# Nanobody loops against a DUF1232 protein

The target was a DUF1232 domain-containing protein, and the sequence used may represent just one domain of it.

Target sequence: MKRFDVMLEKDISGYEGEFSDIIHQAPAFYRMMTRLLDDKDLPKSMSPQIIAAIAYFILPEDIIPEDKFGPVGYVDDIYLCAFVAYEVMKETGSSDIISRNWDGGRPVIELVEEILNREKELLGNKKERMMQYIGFDEI

Starting nanobody (VHH): EVQLVESGGGLVQPGRSLTLSCAASGSHSVMGKAGWYRQAPGKQRELVAAIGLIIPTYADSVKGRFTISRDNAKNSIYLQMNSLRPEDTALYYCARSPDSLSPFEYWGQGTQVTVSS

In silico complex, binder last:
């Protein structure tokens, strides 16, 4: 288990506030991104997006101003991971690489679809800034 | 390009069942949405059922009677229609989107379902 995901587990421990159902999946999403980088079947074109998703989790708050404190700040990170996971599925034409790298308690493909369908609820107007930060100027 | 071909329509008695199939050919992403619409004479086309990656949605009028499913290995979607009623009589269209965040873009020609005594 990587050191950063242990920190995520501690940060979200006992959290029952807004979006808690998604927020408790943060360590699993982080681990999935790191495992994807090591998966031999990952298309090389997807490595930069996965690296960006990992870096987005790690960024200090003062690099990207946050209006929220505590575990709610992980909502953006989780959405980005779901978005990148979907892009990997589109590139490979299959969900297999995502499923085999997931160790969370919920079925990952259903969770990814749920998160993407809740974009406006989860991100409000922040999606454009997120995509600009990670270099997704065009989808 | 993507082409969609529906099959399985026909004339059936009320209370019976039909299975509609829709095969996709050409280049397309299996990560898009898929769905079934229907249009009765003189009415607007309406959504019957849709499915994203895995999550289905249904029109209220068909919940509990119809089931949508997809088989990505065969590039096909299905609509299982149980307990058919005369008001289900319509031309049924298959639809697909290029990805789950896009509107439906590809449409079939339709298959007729007629429910009558």
């Amino acid at each position: 288990m990587k050191r950063f995901d242990v920190m995520l587990e501690k940060d979200i421990s006992g959290y029952e506030g807004e979006f808690s159902d998604i927020i408790h999946q943060a360590p699993a999403f982080y681990r999935m991104m790191t495992r994807l980088l090591d998966d031999k079947d990952l298309p090389k074109s997807m490595s930069p997006q996965i690296i960006a998703a990992i870096a987005y989790f790690i960024l200090p708050e003062d690099i990207i101003p946050e209006d929220k404190f505590g575990p709610v700040g992980y909502v953006d990170d989780i959405y980005l991971c779901a978005f990148v996971a979907y892009e990997v599925m589109k590139e490979t034409g299959s969900s297999d690489i995502i499923s085999r790298n997931w160790d969370g308690g919920r079925p990952v493909i259903e969770l990814v679809e749920e998160i993407l369908n809740r974009e406006k609820e989860l991100l409000g107007n922040k999606k454009e800034r997120m995509m600009q930060y990670i270099g997704f100027d065009e989808i | 390009e993507v082409q969609l071909v529906e099959s399985g329509g026909g004339l059936v008695q009320p209370g019976r069942s039909l299975t509609l199939s829709c095969a996709a050919s050409g280049s397309h992403s299996v990560m898009g949405k898929a769905g079934w619409y229907r249009q009765a004479p003189g009415k607007q086309r309406e959504l019957v059922a849709a499915i994203g990656l895995i999550i289905p949605t249904y029109a209220d009028s068909v919940k509990g009677r119809f089931t949508i499913s997809r088989d990505n290995a065969k590039n096909s979607i299905y609509l299982q229609m149980n307990s058919l009623r005369p008001e289900d009589t319509a031309l049924y269209y298959c639809a697909r989107s290029p990805d789950s965040l896009s509107p439906f873009e590809y449409w079939g020609q339709g298959t007729q379902v007629t429910v009558s005594s």

The site had two mostly helical parts. One comprised target Y86, M89, K90 and S95, with the loop residues G93 and S94. The other was an acidic stretch bearing I109, E110, E113, E114, L116 and N117. Numbering is sequential along each chain and follows no antibody scheme. All structures and binding outcomes here were predicted, not measured.

In the starting design, the binder's CDR1 and CDR3 loops met the first part through M31, D99 and S100. CDR2 lay along the second, where binder L53, I54 and I55 each made a backbone hydrogen bond to target E113.

## CDR1 and CDR3 around target K90 and G93

The first design, V30W in CDR1, ranked about level with the start, which remained the running best. Valine had only grazed target G93, whereas tryptophan lay against G93 and S94 and hydrogen-bonded to the G93 backbone. The added contacts brought no clear predicted gain.

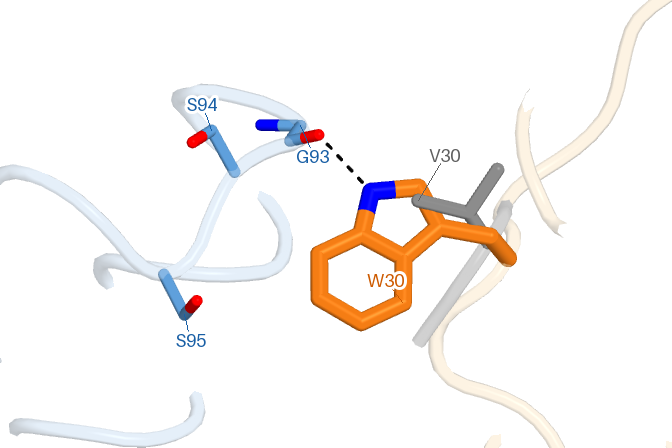
V30W is shown near target G93, S94 and S95, with the old side chain gray, the new one orange and target residues blue. In every panel, a dashed line is a polar contact in that particular model; the text goes by what most predictions agree on, which may be fewer bonds.

With D99S in CDR3, predicted affinity fell sharply. Aspartate had rested against target Y86 and formed a salt bridge with K90, and the serine design had no reliable pose. Serine is shorter and neutral, so loss of the charge pair was a likely cause.

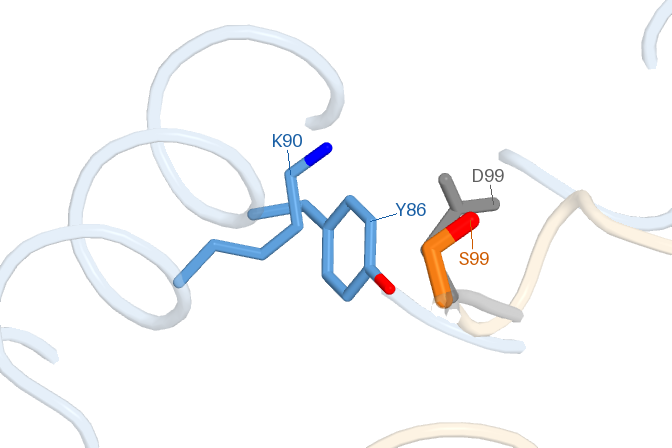
D99S is overlaid on the earlier pose, beside target Y86 and K90.

The CDR1 replacement M31L ranked far lower than the running best. Methionine had nestled among target Y86, M89, K90 and S94, with a backbone hydrogen bond to Y86. The leucine design could not be placed with confidence. Although also hydrophobic, leucine branches and may have fitted poorly where a slender, flexible chain had lain.

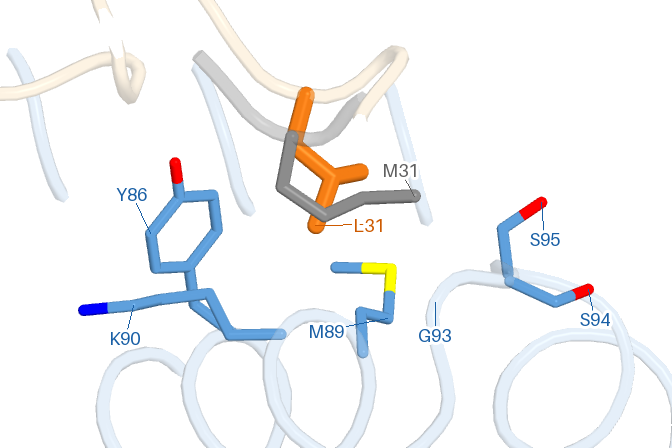
M31L appears among target Y86, M89, K90 and S94.

## CDR2 along the acidic helix

I55N was predicted to weaken binding greatly. Besides its backbone bond, isoleucine had leaned on target E110 and E113; asparagine gave no dependable complex. Glutamate has a nonpolar stem beneath its charge, which probably suited a hydrophobic neighbour better than a small amide.

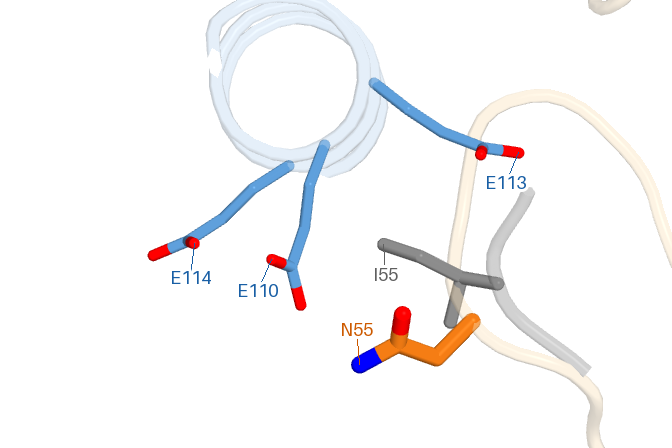
I55N is superimposed on the earlier pose, next to target E110, E113 and E114.

The modelled interaction became much weaker with L53R. Leucine had linked both parts of the site by touching target Y86, I109 and E113, and no convincing arrangement emerged for arginine. Despite the nearby glutamate, a long, charged chain seemed ill suited to the space between a tyrosine and an isoleucine.

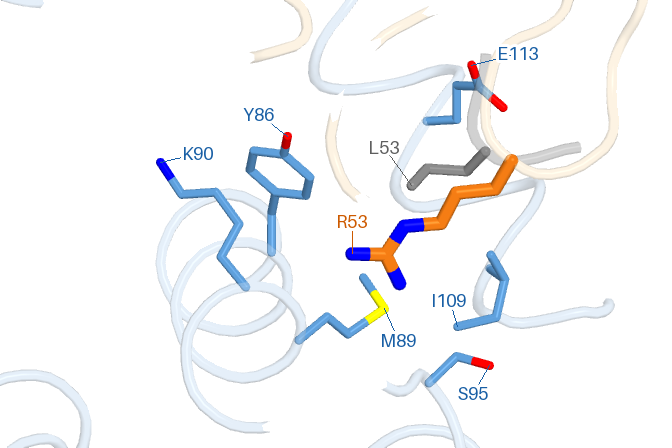
L53R is laid onto the earlier pose, with target Y86, I109 and E113 among its neighbours.

At the same position, L53Y ranked far lower. Leucine's contacts with target Y86, I109 and E113 gave way to an uncertain pose. Tyrosine offers ample nonpolar surface, so its bulk, rigidity or hydroxyl may have been the obstacle.

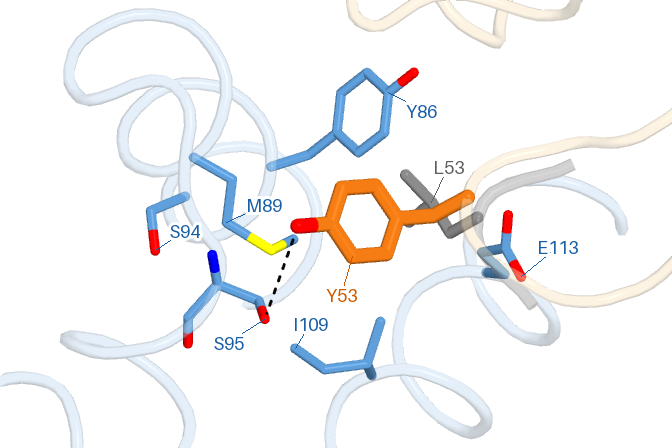
L53Y is seen with target Y86, M89, I109 and E113.

## The CDR1 flanks and CDR3 near target Y86

G32P in CDR1 was predicted to bind much worse. Glycine had made only glancing contact with target Y86, and the proline design lacked a trustworthy pose. So slight a contact explained little, but proline restricts the backbone and might have distorted the loop beside binder M31.

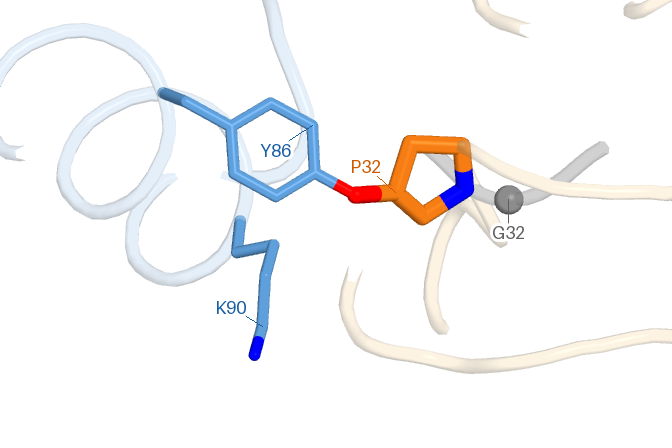
G32P is drawn near target Y86 and K90.

Predicted affinity fell steeply with V30Y. Valine had merely brushed target G93, yet with tyrosine the nanobody could not be reliably positioned. The contacts did not explain this, and neither did size, since the larger tryptophan had been tolerated.

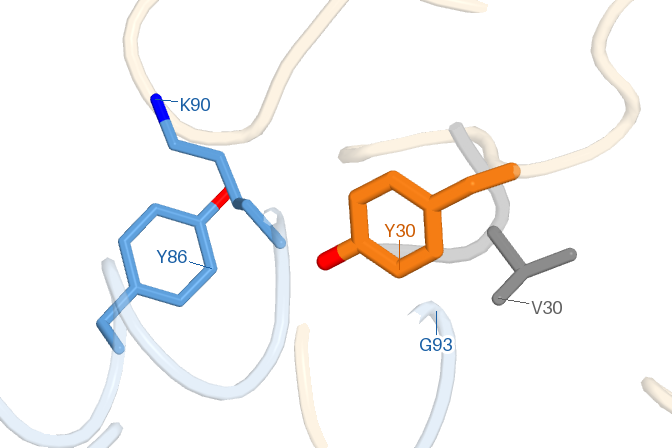
V30Y is overlaid on the earlier pose, near target Y86, K90 and G93.

S100K in CDR3 left predicted affinity essentially unchanged and was not kept. Serine had sat against target Y86, hydrogen-bonding to it through both backbone and side chain. Lysine instead lay against target Y133, with the nanobody in a different pose. The tie therefore did not show that lysine suited the original site.

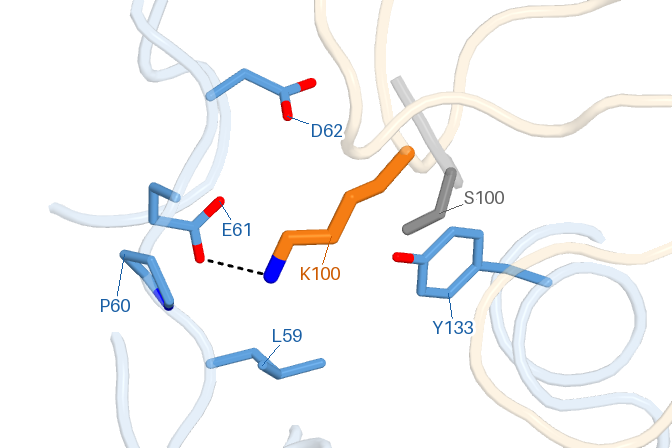
S100K is shown with the old binder laid onto the new pose, near target L59, P60, E61, D62 and Y133.

The design carrying S100G ranked much lower and had no well-defined pose. Glycine removed the hydroxyl that had bonded to target Y86, and it may also have loosened the loop.

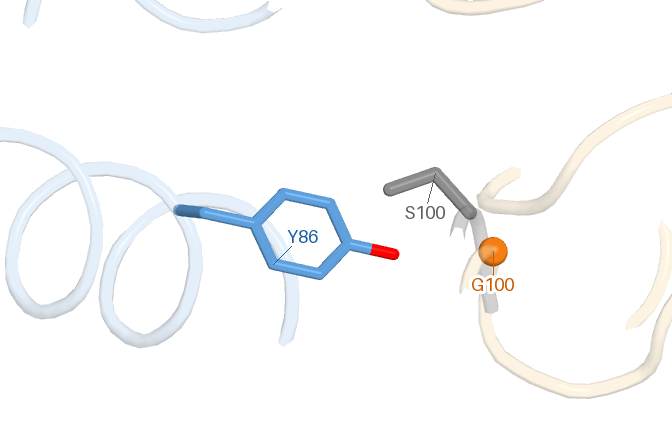
S100G is superimposed on the earlier pose, beside target Y86.

## CDR2 and CDR3 across both parts of the site

In CDR2, I55H made the modelled interaction far weaker. Isoleucine had covered part of target E110 and E113, while histidine yielded no credible complex. Like asparagine, its polar ring was probably a poor substitute for an aliphatic surface.

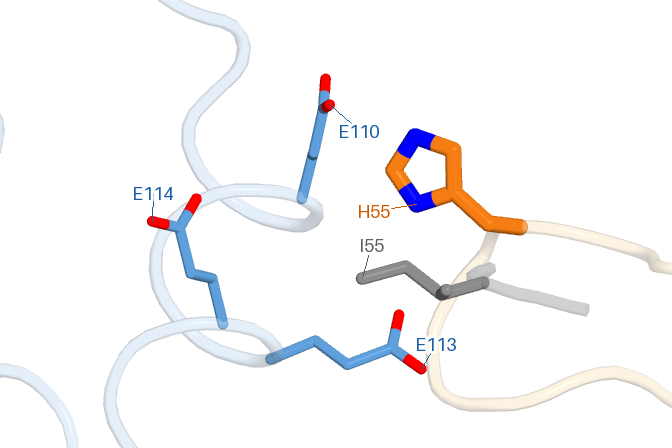
I55H appears alongside target E110, E113 and E114.

P98D in CDR3 ranked higher and became the running best, so subsequent designs carried it. Proline had made no consistent target contact, and aspartate only skimmed target Y86 and K90. Elsewhere, binder M31 and S100 stopped packing against Y86, and binder D99 came near the like-charged target E87. These changes did not account for the gain, though a freer backbone or extra negative charge near K90 may have helped.

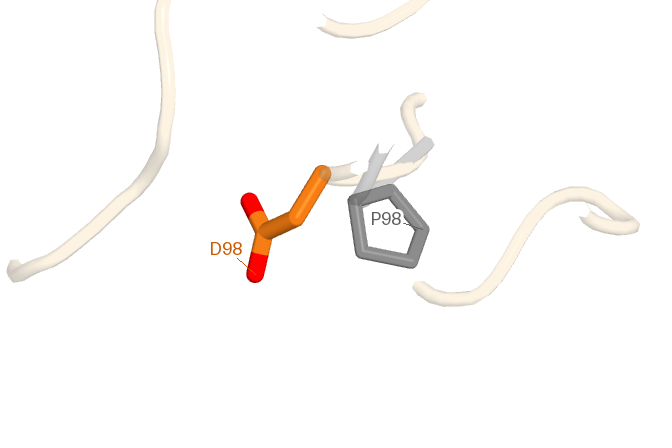
P98D is shown with no target residue near enough to be drawn.

Against this new running best, I55Y was predicted to bind far worse. Isoleucine by then lay against target E110, E113 and E114, whereas the tyrosine design's placement was unresolved. Together with asparagine and histidine, this suggested a need for a compact aliphatic side chain.

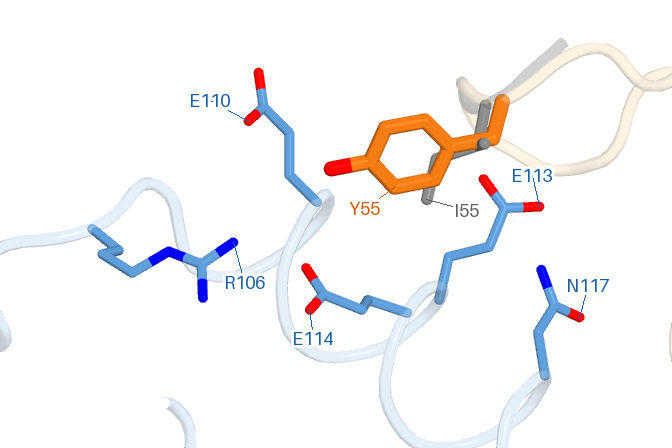
I55Y is drawn with target R106, E110, E113, E114 and N117.

D99I brought a large fall in predicted affinity. Aspartate had packed against target K90 and formed a salt bridge with it; isoleucine left the pose in doubt. Removing the charge should have eased any repulsion from target E87, so, as with serine, the lost bridge seemed decisive.

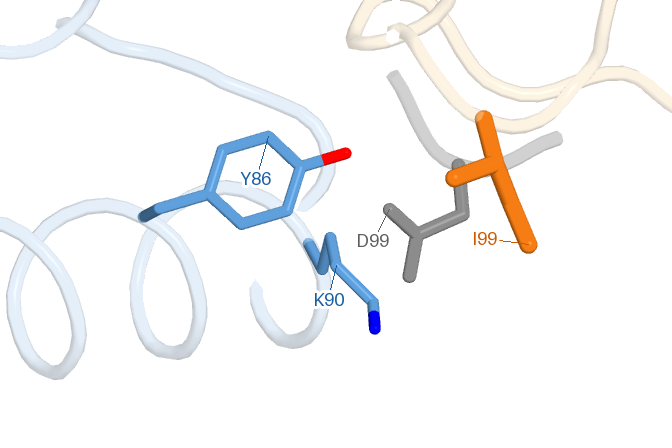
D99I is seen beside target Y86 and K90.

The CDR2 replacement G52Y ranked far below the running best. Glycine had scarcely reached target E113, and no reliable complex was found with tyrosine. A large ring may have crowded the neighbouring binder backbone away from that glutamate.

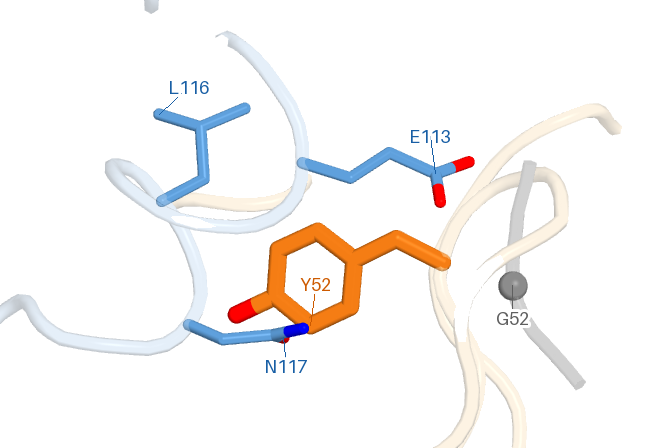
G52Y appears near target E113, L116 and N117.

L53K was predicted to weaken binding severely. Leucine had still spanned target Y86, I109 and E113, while lysine gave no settled pose. As with arginine, an opposite charge near E113 apparently could not make up for leucine's fit.

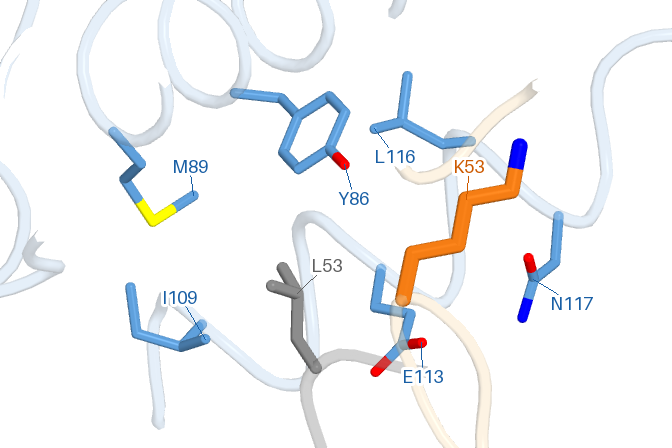
L53K is laid onto the earlier pose, among target Y86, M89, I109 and E113.

Predicted affinity rose with I54V in CDR2, and the replacement was kept. Valine preserved isoleucine's contact with target E110 and its backbone bond to E113, and it also packed against I109. Being one carbon smaller, it may have let the loop sit closer. Meanwhile, binder D99 was no longer close to target E87, and binder L101 lost contact with target F83.

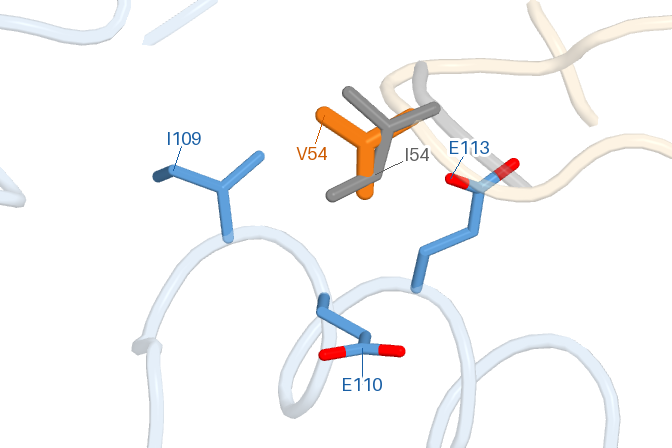
I54V is shown with target I109, E110 and E113.

## The interface as a whole

The best design overall combined P98D and I54V. It ranked far higher than the start, and its interface was predicted with confidence.

Final nanobody: EVQLVESGGGLVQPGRSLTLSCAASGSHSVMGKAGWYRQAPGKQRELVAAIGLVIPTYADSVKGRFTISRDNAKNSIYLQMNSLRPEDTALYYCARSDDSLSPFEYWGQGTQVTVSS

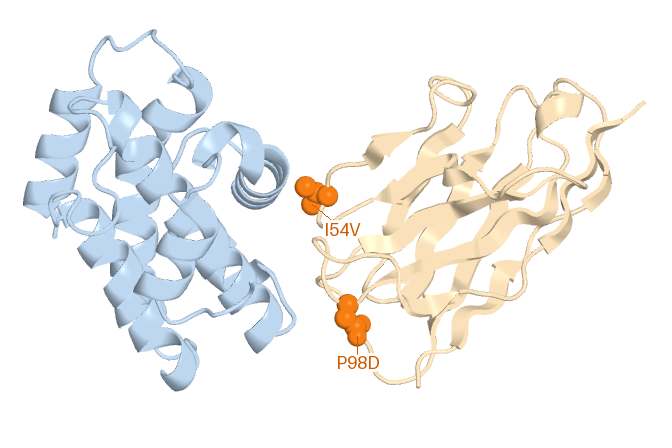
The final complex is shown with the target pale blue, the binder pale orange and the side chains changed by I54V and P98D as orange spheres.

Along the acidic helix, the predictions favored aliphatic side chains on a CDR2 backbone bonded to target E113: leucine at binder position 53, valine over isoleucine at 54, and isoleucine at 55. In the other part of the site, they favored a flexible methionine at 31 against target M89, K90, G93 and S94, an aspartate at 99 paired with K90, and a serine at 100 bonded to Y86. Aspartate was preferred to proline at 98, despite little direct contact.

The predictions argued against positive charge at binder position 53, polar side chains at 55, aromatic rings at either, and leucine at 31. They also disfavored losing the charge at 99, glycine at 100, proline at 32, and tyrosine at 30 or 52.